Engineer: The target is a DUF6314 domain-containing protein from Cryptosporangium: MNPYDLVGEWELARRVVDQATGVHGRVSGDLRVSAETEGLVFAESGVLLWEGHRLPVSRVSRLRSVDGEWWMLFEDGRPFHPWRPGVPVVHPCGADTYDGLVDVDQDGRRMRTLWDVHGPAKSQRLITRFTRRGGFRQIG

The starting binder is this nanobody: EVQLVESGGGLVQPGRSLTLSCAASGSTWWFYSRGWYRQAPGKQRELVAAIAGDGTDYADSVKGRFTISRDNAKNSIYLQMNSLRPEDTALYYCAAIISATMIDYWGQGTQVTVSS

The predicted pose of the binder on its target:
């Protein structure tokens, strides 16, 4: 699958579960995927609803080809995980470990991610769905 | 690791202003959200203001009086508190979310006391 097929606007819905406490949160918002010179920019923004709080949230990630393999990078260019839809990936982050799975539907209209985060102070599950925003689109 | 250090608390009279500052150090390259929380004696910790990208949000009790802002060059956020009231008395904490889930880092807190 060509990562450039992901360019566009996406609706974001995420569920977050703290597995130690049972507390959960939800993120609703937008993902904009845009092309840049060396790959793609993933710009996420929205609102986290957690324990009665509303928190604005925003994140930028970059998808770039590194030595012939696509990698999701943090905004500053440090590696997050290889881009391998359908294949489990792992990101160690300090004392925490992020176990992830990315799934992209065959028609490229839906993406899902699952992240399990484990560390001394946290155990969380993040389930995210991205759906292409519908609209008046002309195919020329 | 991220370290958050608050400053700017103190004792002030009602109607006066204070500015709180929170400087972040360490691996600060991927904040999801940052904000100010407060906890008064005998009460639960509550959100005061939060900022991410260009978005802000405020507790209803502080809207119009408090303003959150950021200075990315100094890796800092600020809370401008105007028209302070005795009910604003609390320990104010800076907090940051780096993962997509829960507050990952807390500062030590800075005391704000509003009394005659």
């Amino acid at each position: 699958m060509n990562p450039y097929d992901l360019v566009g606007e996406w609706e974001l819905a995420r569920r977050v579960v703290d597995q130690a406490t049972g507390v959960h949160g939800r993120v609703s918002g937008d993902l904009r995927v845009s092309a840049e010179t060396e790959g793609l920019v993933f710009a996420e923004s929205g609102v986290l609803l957690w324990e009665g709080h509303r928190l604005p949230v925003s994140r930028v990630s970059r998808l770039r080809s590194v030595d012939g393999e696509w990698w999701m990078l943090f905004e500053d260019g440090r590696p997050f995980h290889p881009w391998r839809p359908g294949v489990p990936v792992v990101h160690p982050c300090g004392a925490d470990t992020y176990d992830g799975l990315v799934d992209v539907d065959q028609d490229g209209r839906r993406m899902r991610t699952l992240w399990d985060v484990h560390g001394p102070a946290k155990s969380q599950r993040l389930i995210t769905r991205f759906t292409r925003r519908g609209g008046f689109r002309q195919i020329g | 690791e991220v370290q958050l250090v608050e400053s700017g608390g103190g004792l002030v009279q009602p109607g006066r202003s204070l500015t709180l500052s929170c400087a972040a150090s360490g691996s600060t390259w991927w904040f999801y959200s940052r904000g100010w929380y407060r906890q008064a004696p005998g009460k639960q910790r509550e959100l005061v203001a939060a900022i991410a990208g260009d978005g802000t949000d405020y507790a209803d009790s502080v809207k119009g009086r408090f303003t959150i802002s950021r200075d990315n060059a100094k890796n800092s956020i600020y809370l401008q508190m105007n028209s302070l009231r005795p009910e604003d008395t609390a320990l104010y904490y800076c907090a940051a979310i780096i993962s997509a889930t829960m507050i990952d880092y807390w500062g030590q807190g800075t005391q704000v006391t509003v009394s005659s």

Every structure and outcome here is computed, and none is measured.

Numbering sequentially along each chain, the first mutation is S33I in the binder's CDR1, where serine hydrogen-bonds to the backbone of target P56. Where does its predicted binding stand relative to the start?

Analyst: Far behind. The variant has no reliable placement on the target. Isoleucine lacks the hydroxyl and adds bulk, which probably suits a spot so near the target's backbone poorly.

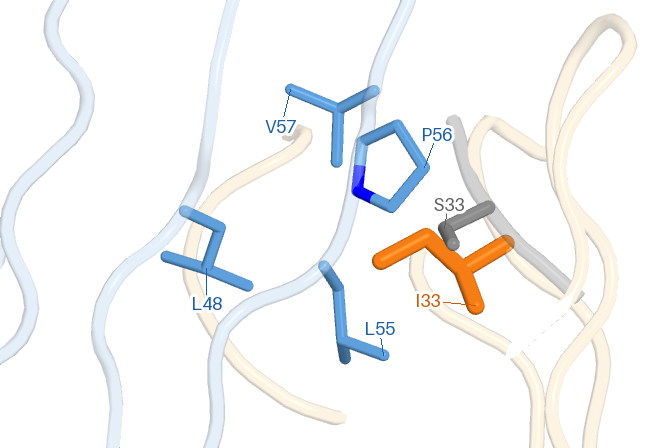
S33I near target L48, L55, P56 and V57, with the old side chain gray, the new one orange and target residues blue. Each close-up shows one of several predicted models, with close polar atoms joined by dashes; some don't hold up in repeat predictions, and the text doesn't count them.

Engineer: Binder Y32, also in CDR1, hydrogen-bonds to target R14 and E44, lies against E44, V57, S58 and R59, and pairs backbones with S58. Is predicted binding preserved in Y32W?

Analyst: No, it's reduced, and the binding geometry becomes uncertain. Tryptophan is still aromatic, but it is wider and has no hydroxyl, so it probably cannot reproduce tyrosine's polar contacts.

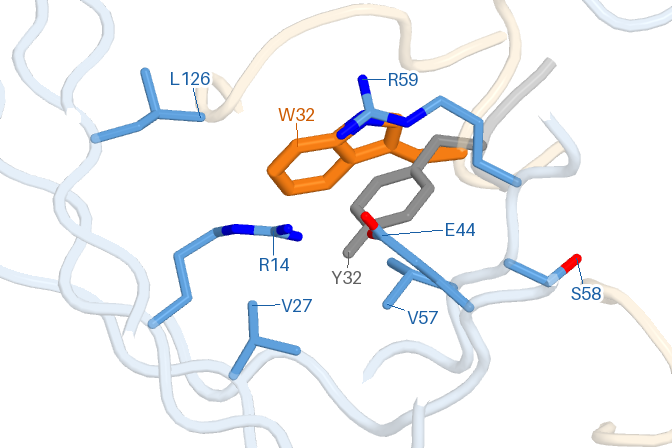
Y32W among target R14, E44, V57, S58 and R59.

Engineer: Does Y32N, putting a small polar residue in place of that ring, enhance modelled binding?

Analyst: No, it greatly reduces predicted binding. No dependable complex emerges. Asparagine can form hydrogen bonds, but is likely too short to cover the target's V57 to R59 strand and reach R14.

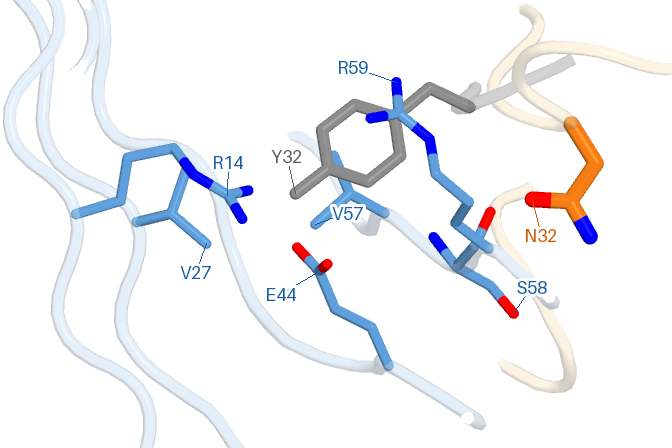
Y32N overlaid on the starting pose, near target R14, E44, V57 and R59.

Engineer: S33F trades the serine bonded to target P56 for an aromatic ring. What's the binding verdict?

Analyst: Unfavorable: weaker predicted binding than the start. The arrangement is too uncertain to read contacts from, though phenylalanine's side chain cannot supply that hydrogen bond.

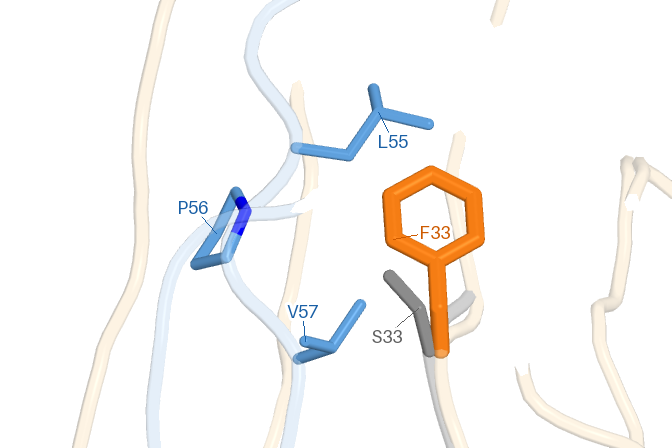
S33F beside target L55, P56 and V57.

Engineer: S33N puts an amide at that same contact with P56. Does the variant gain or lose predicted affinity?

Analyst: It loses a great deal in the prediction, with no settled binding mode. Polarity alone seems insufficient, and the bond may depend on serine's short reach.

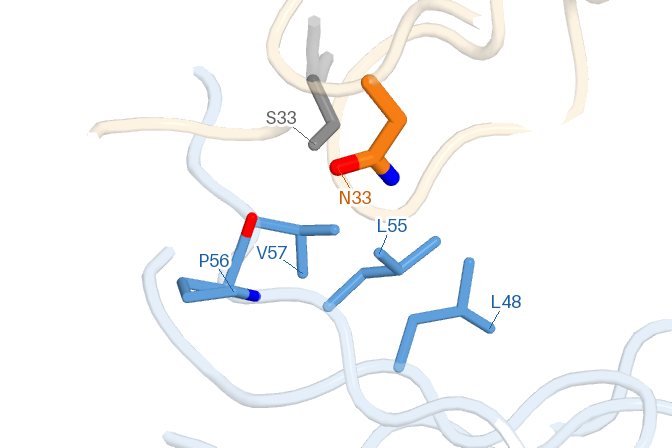
S33N beside target L48, L55, P56 and V57.

Engineer: Y32R replaces the tyrosine linking target R14 and E44 with a positive side chain. Is the effect on computed affinity positive, negative or null?

Analyst: Strongly negative, and the modelled placement is unreliable. Arginine might pair with target E44, but it gives up the ring and would bring like charge near R14 and R59.

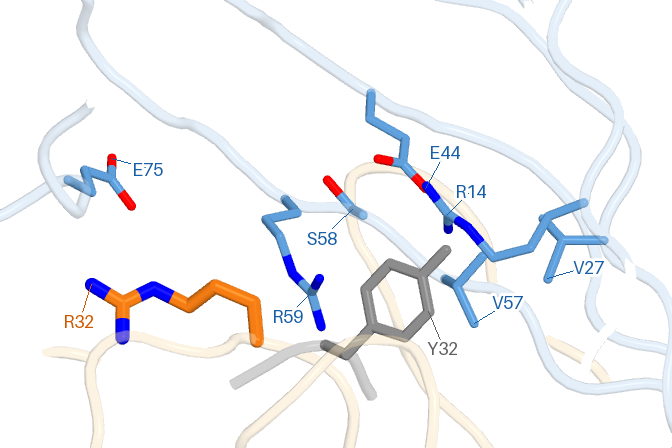
Y32R overlaid on the starting pose, near target R14, E44, R59 and E75.

Engineer: Where does S33R, with arginine replacing the hydroxyl that meets target P56, stand against the start?

Analyst: Far behind in predicted binding, without a trustworthy docked structure. A long, charged side chain probably cannot fit where serine approaches the strand.

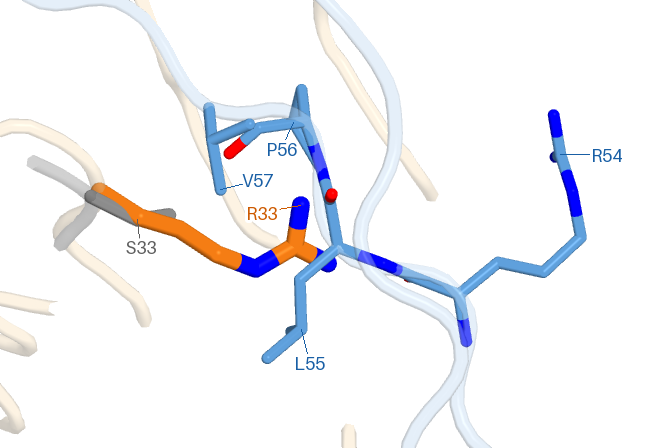
S33R overlaid on the starting pose, near target R54, L55, P56 and V57.

Engineer: In CDR3, binder D104 forms a salt bridge with target K122. Is predicted binding preserved in D104S?

Analyst: Preserved and improved, by the prediction, so this variant becomes the current lead. The serine makes no lasting target contact, but binder M102 now rests against target V16 and L48. Giving up the salt bridge may let the loop settle onto that hydrophobic patch.

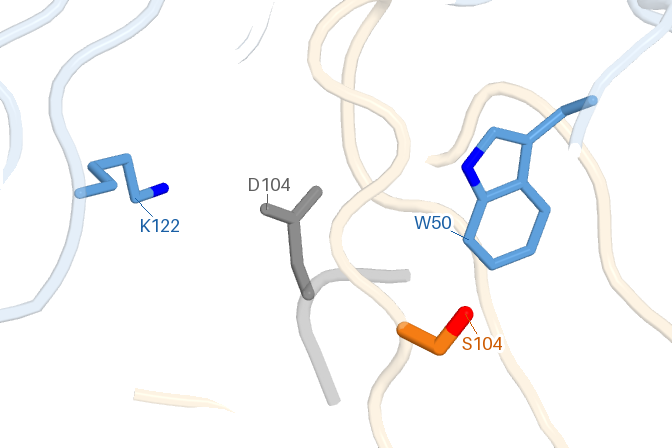
D104S near target W50 and K122.

Engineer: Binder S99, in the same loop, only grazes target R59. Does adding S99F to the current lead enhance modelled binding?

Analyst: Yes, it greatly enhances predicted binding, and the current lead now carries D104S and S99F. The ring lies against target R59, and binder W30 picks up a contact with target F80, one also seen in the starting design. An aromatic face suits arginine's flat, charged group and long stem, which may explain the gain.

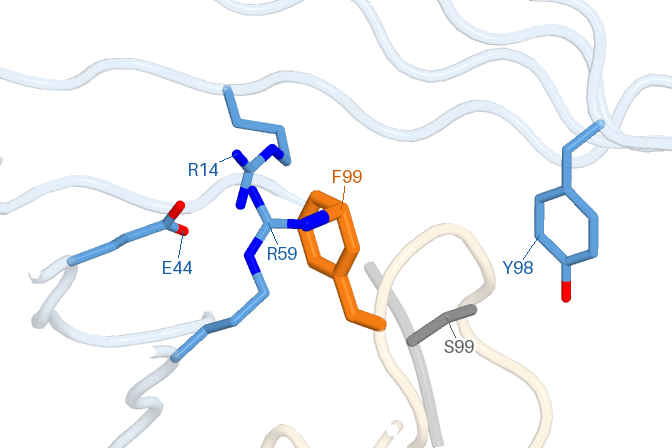
S99F among target R14, E44, R59 and Y98.

Engineer: Y32V puts a small branched residue in place of the tyrosine that spans the target strand and bonds to R14 and E44. What's the verdict?

Analyst: Unfavorable: much weaker predicted binding than the current lead. Valine keeps the backbone pairing with target S58 and contacts with V57 and R59, while binder F99 gains target Y98 and V117. The hydrogen bonds to R14 and E44 vanish, however, suggesting that strand pairing cannot make up for tyrosine's ring and hydroxyl.

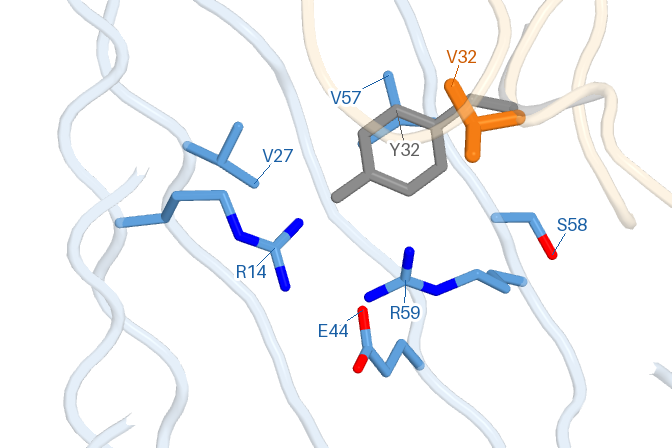
Y32V among target R14, E44, V57, S58 and R59.

Engineer: Binder I97 in CDR3 brushes target L48 and L55. Does I97V gain or lose predicted affinity?

Analyst: Neither; computed affinity is about the same, and the mutation is not kept. Valine sits against target L48, so either branched hydrophobic residue seems adequate.

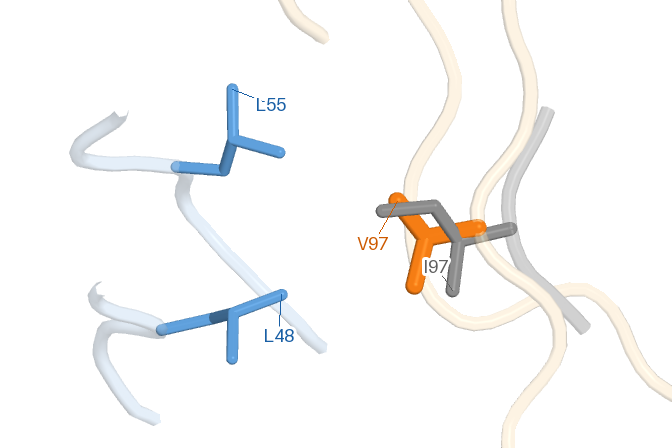
I97V beside target L48 and L55.

Engineer: In the current lead, CDR3's T101 lightly contacts target K122, Q124 and L126. Is the effect of T101Y positive, negative or null?

Analyst: Negative for predicted affinity, so threonine stays. Tyrosine merely skims target Q124, and binder Y32 loses its packing against target E44. The larger ring may shift the binder without adding useful contact.

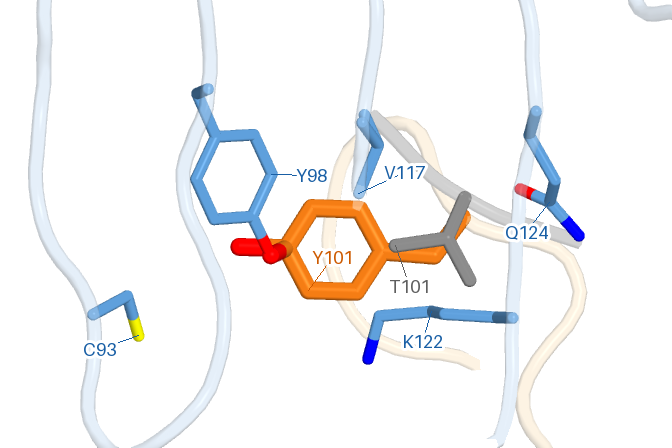
T101Y near target Y98, V117, K122 and Q124.

Engineer: Binder F31 in CDR1 has only marginal contact with target S58. Where does F31I stand relative to the current lead?

Analyst: Ahead in predicted binding, so it joins D104S and S99F. Isoleucine is just as marginal at S58, and the contacts don't explain the improvement.

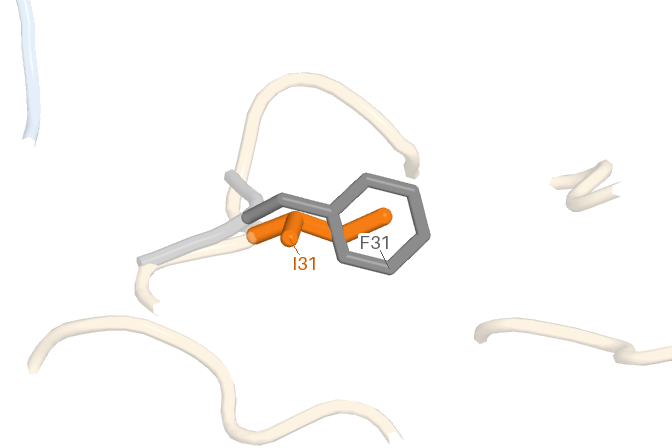
F31I, with no target residue close enough to be drawn.

Engineer: In this background, binder S33 bonds to the backbone of target P56 and also rests on V57. Is predicted binding preserved with S33R here?

Analyst: No, it's sharply reduced, and the modelled complex is again unreliable. The accumulated mutations apparently do not relax the need for a small hydrogen-bonding residue.

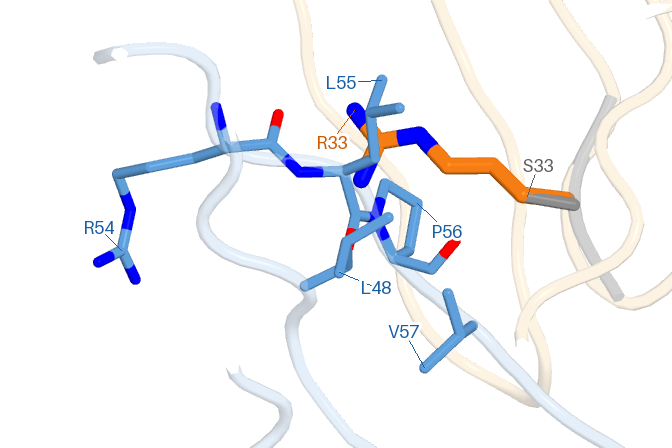
S33R overlaid on the current lead's pose, near target R54, L55, P56 and V57.

Engineer: In CDR2, binder A52 nestles against target P56, V57 and S58. Does A52M enhance modelled binding?

Analyst: No, predicted binding falls steeply, leaving no credible placement. Alanine's methyl group probably fills the available space, so methionine would crowd the strand.

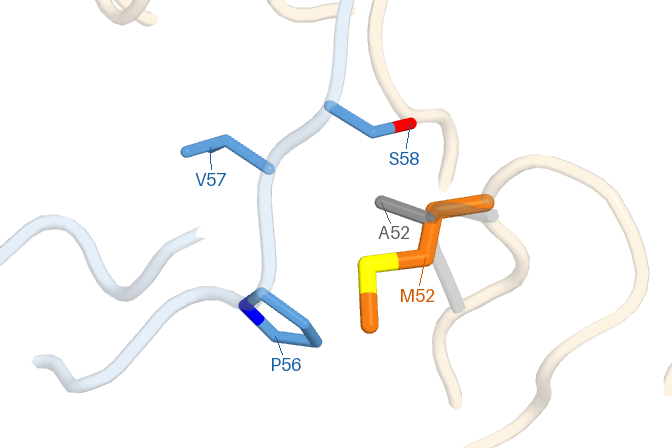
A52M beside target P56, V57 and S58.

Engineer: Binder T56, also in CDR2, just reaches target P56. What's the verdict on T56V?

Analyst: Indifferent: no real change in predicted binding, so the current lead stands. Valine touches target P56 just as faintly, and binder S33 loses its packing against target V57. The threonine hydroxyl appears to matter little.

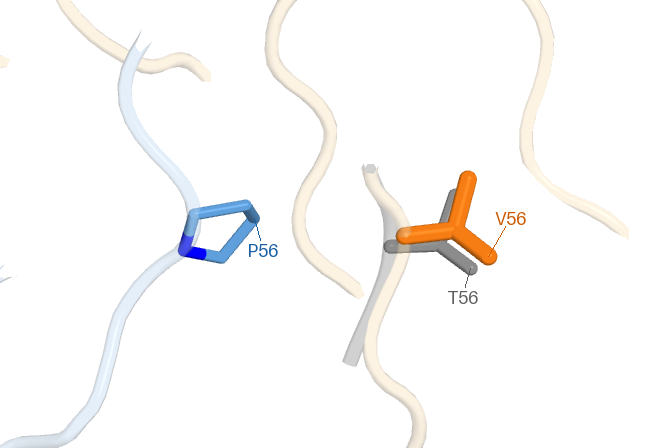
T56V beside target P56.

Engineer: Which variant is best overall?

Analyst: The one combining F31I, S99F and D104S. It ranks far above the start and has a confidently predicted interface. Its sequence is: EVQLVESGGGLVQPGRSLTLSCAASGSTWWIYSRGWYRQAPGKQRELVAAIAGDGTDYADSVKGRFTISRDNAKNSIYLQMNSLRPEDTALYYCAAIIFATMISYWGQGTQVTVSS

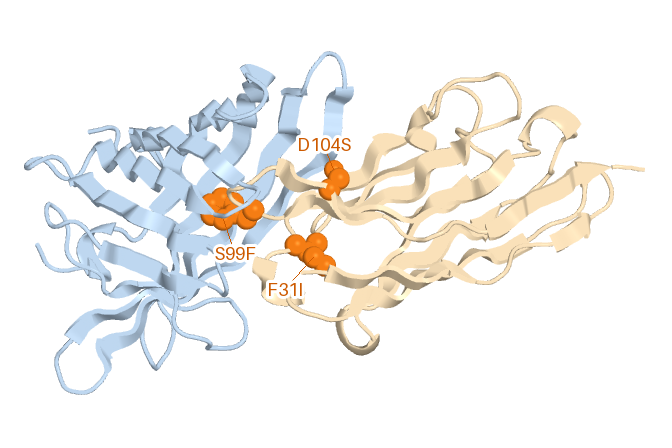
The whole final complex, with the target pale blue, the binder pale orange and the side chains of F31I, S99F and D104S as orange spheres.

Engineer: What does this target want from a binder?

Analyst: The predictions favor a close fit along the target strand from L55 to R59. In the best design, binder Y32 pairs backbones with target S58, covers V57 to R59 and hydrogen-bonds to R14, while binder S33 bonds to the backbone of target P56. Every replacement tried at those two binder positions fares worse. Binder A50 and A52 offer small surfaces to the same strand, and framework L47 meets target L55.

Around that strand, the modelled interface is largely aromatic and hydrophobic. Binder F99, the source of the largest gain, lies against target R14, R59 and L126. Binder W29 meets target F74 and R78, W30 meets a patch including target F74, F80 and Y98, and M102 covers target V16 and W50, although no variant tests those three binder residues.

The predictions also favor isoleucine over phenylalanine at binder position 31, and serine over aspartate at 104 despite the lost salt bridge. Valine is tolerated at 56 and 97. They argue against giving up tyrosine at 32, or putting larger side chains in place of S33, A52 or T101.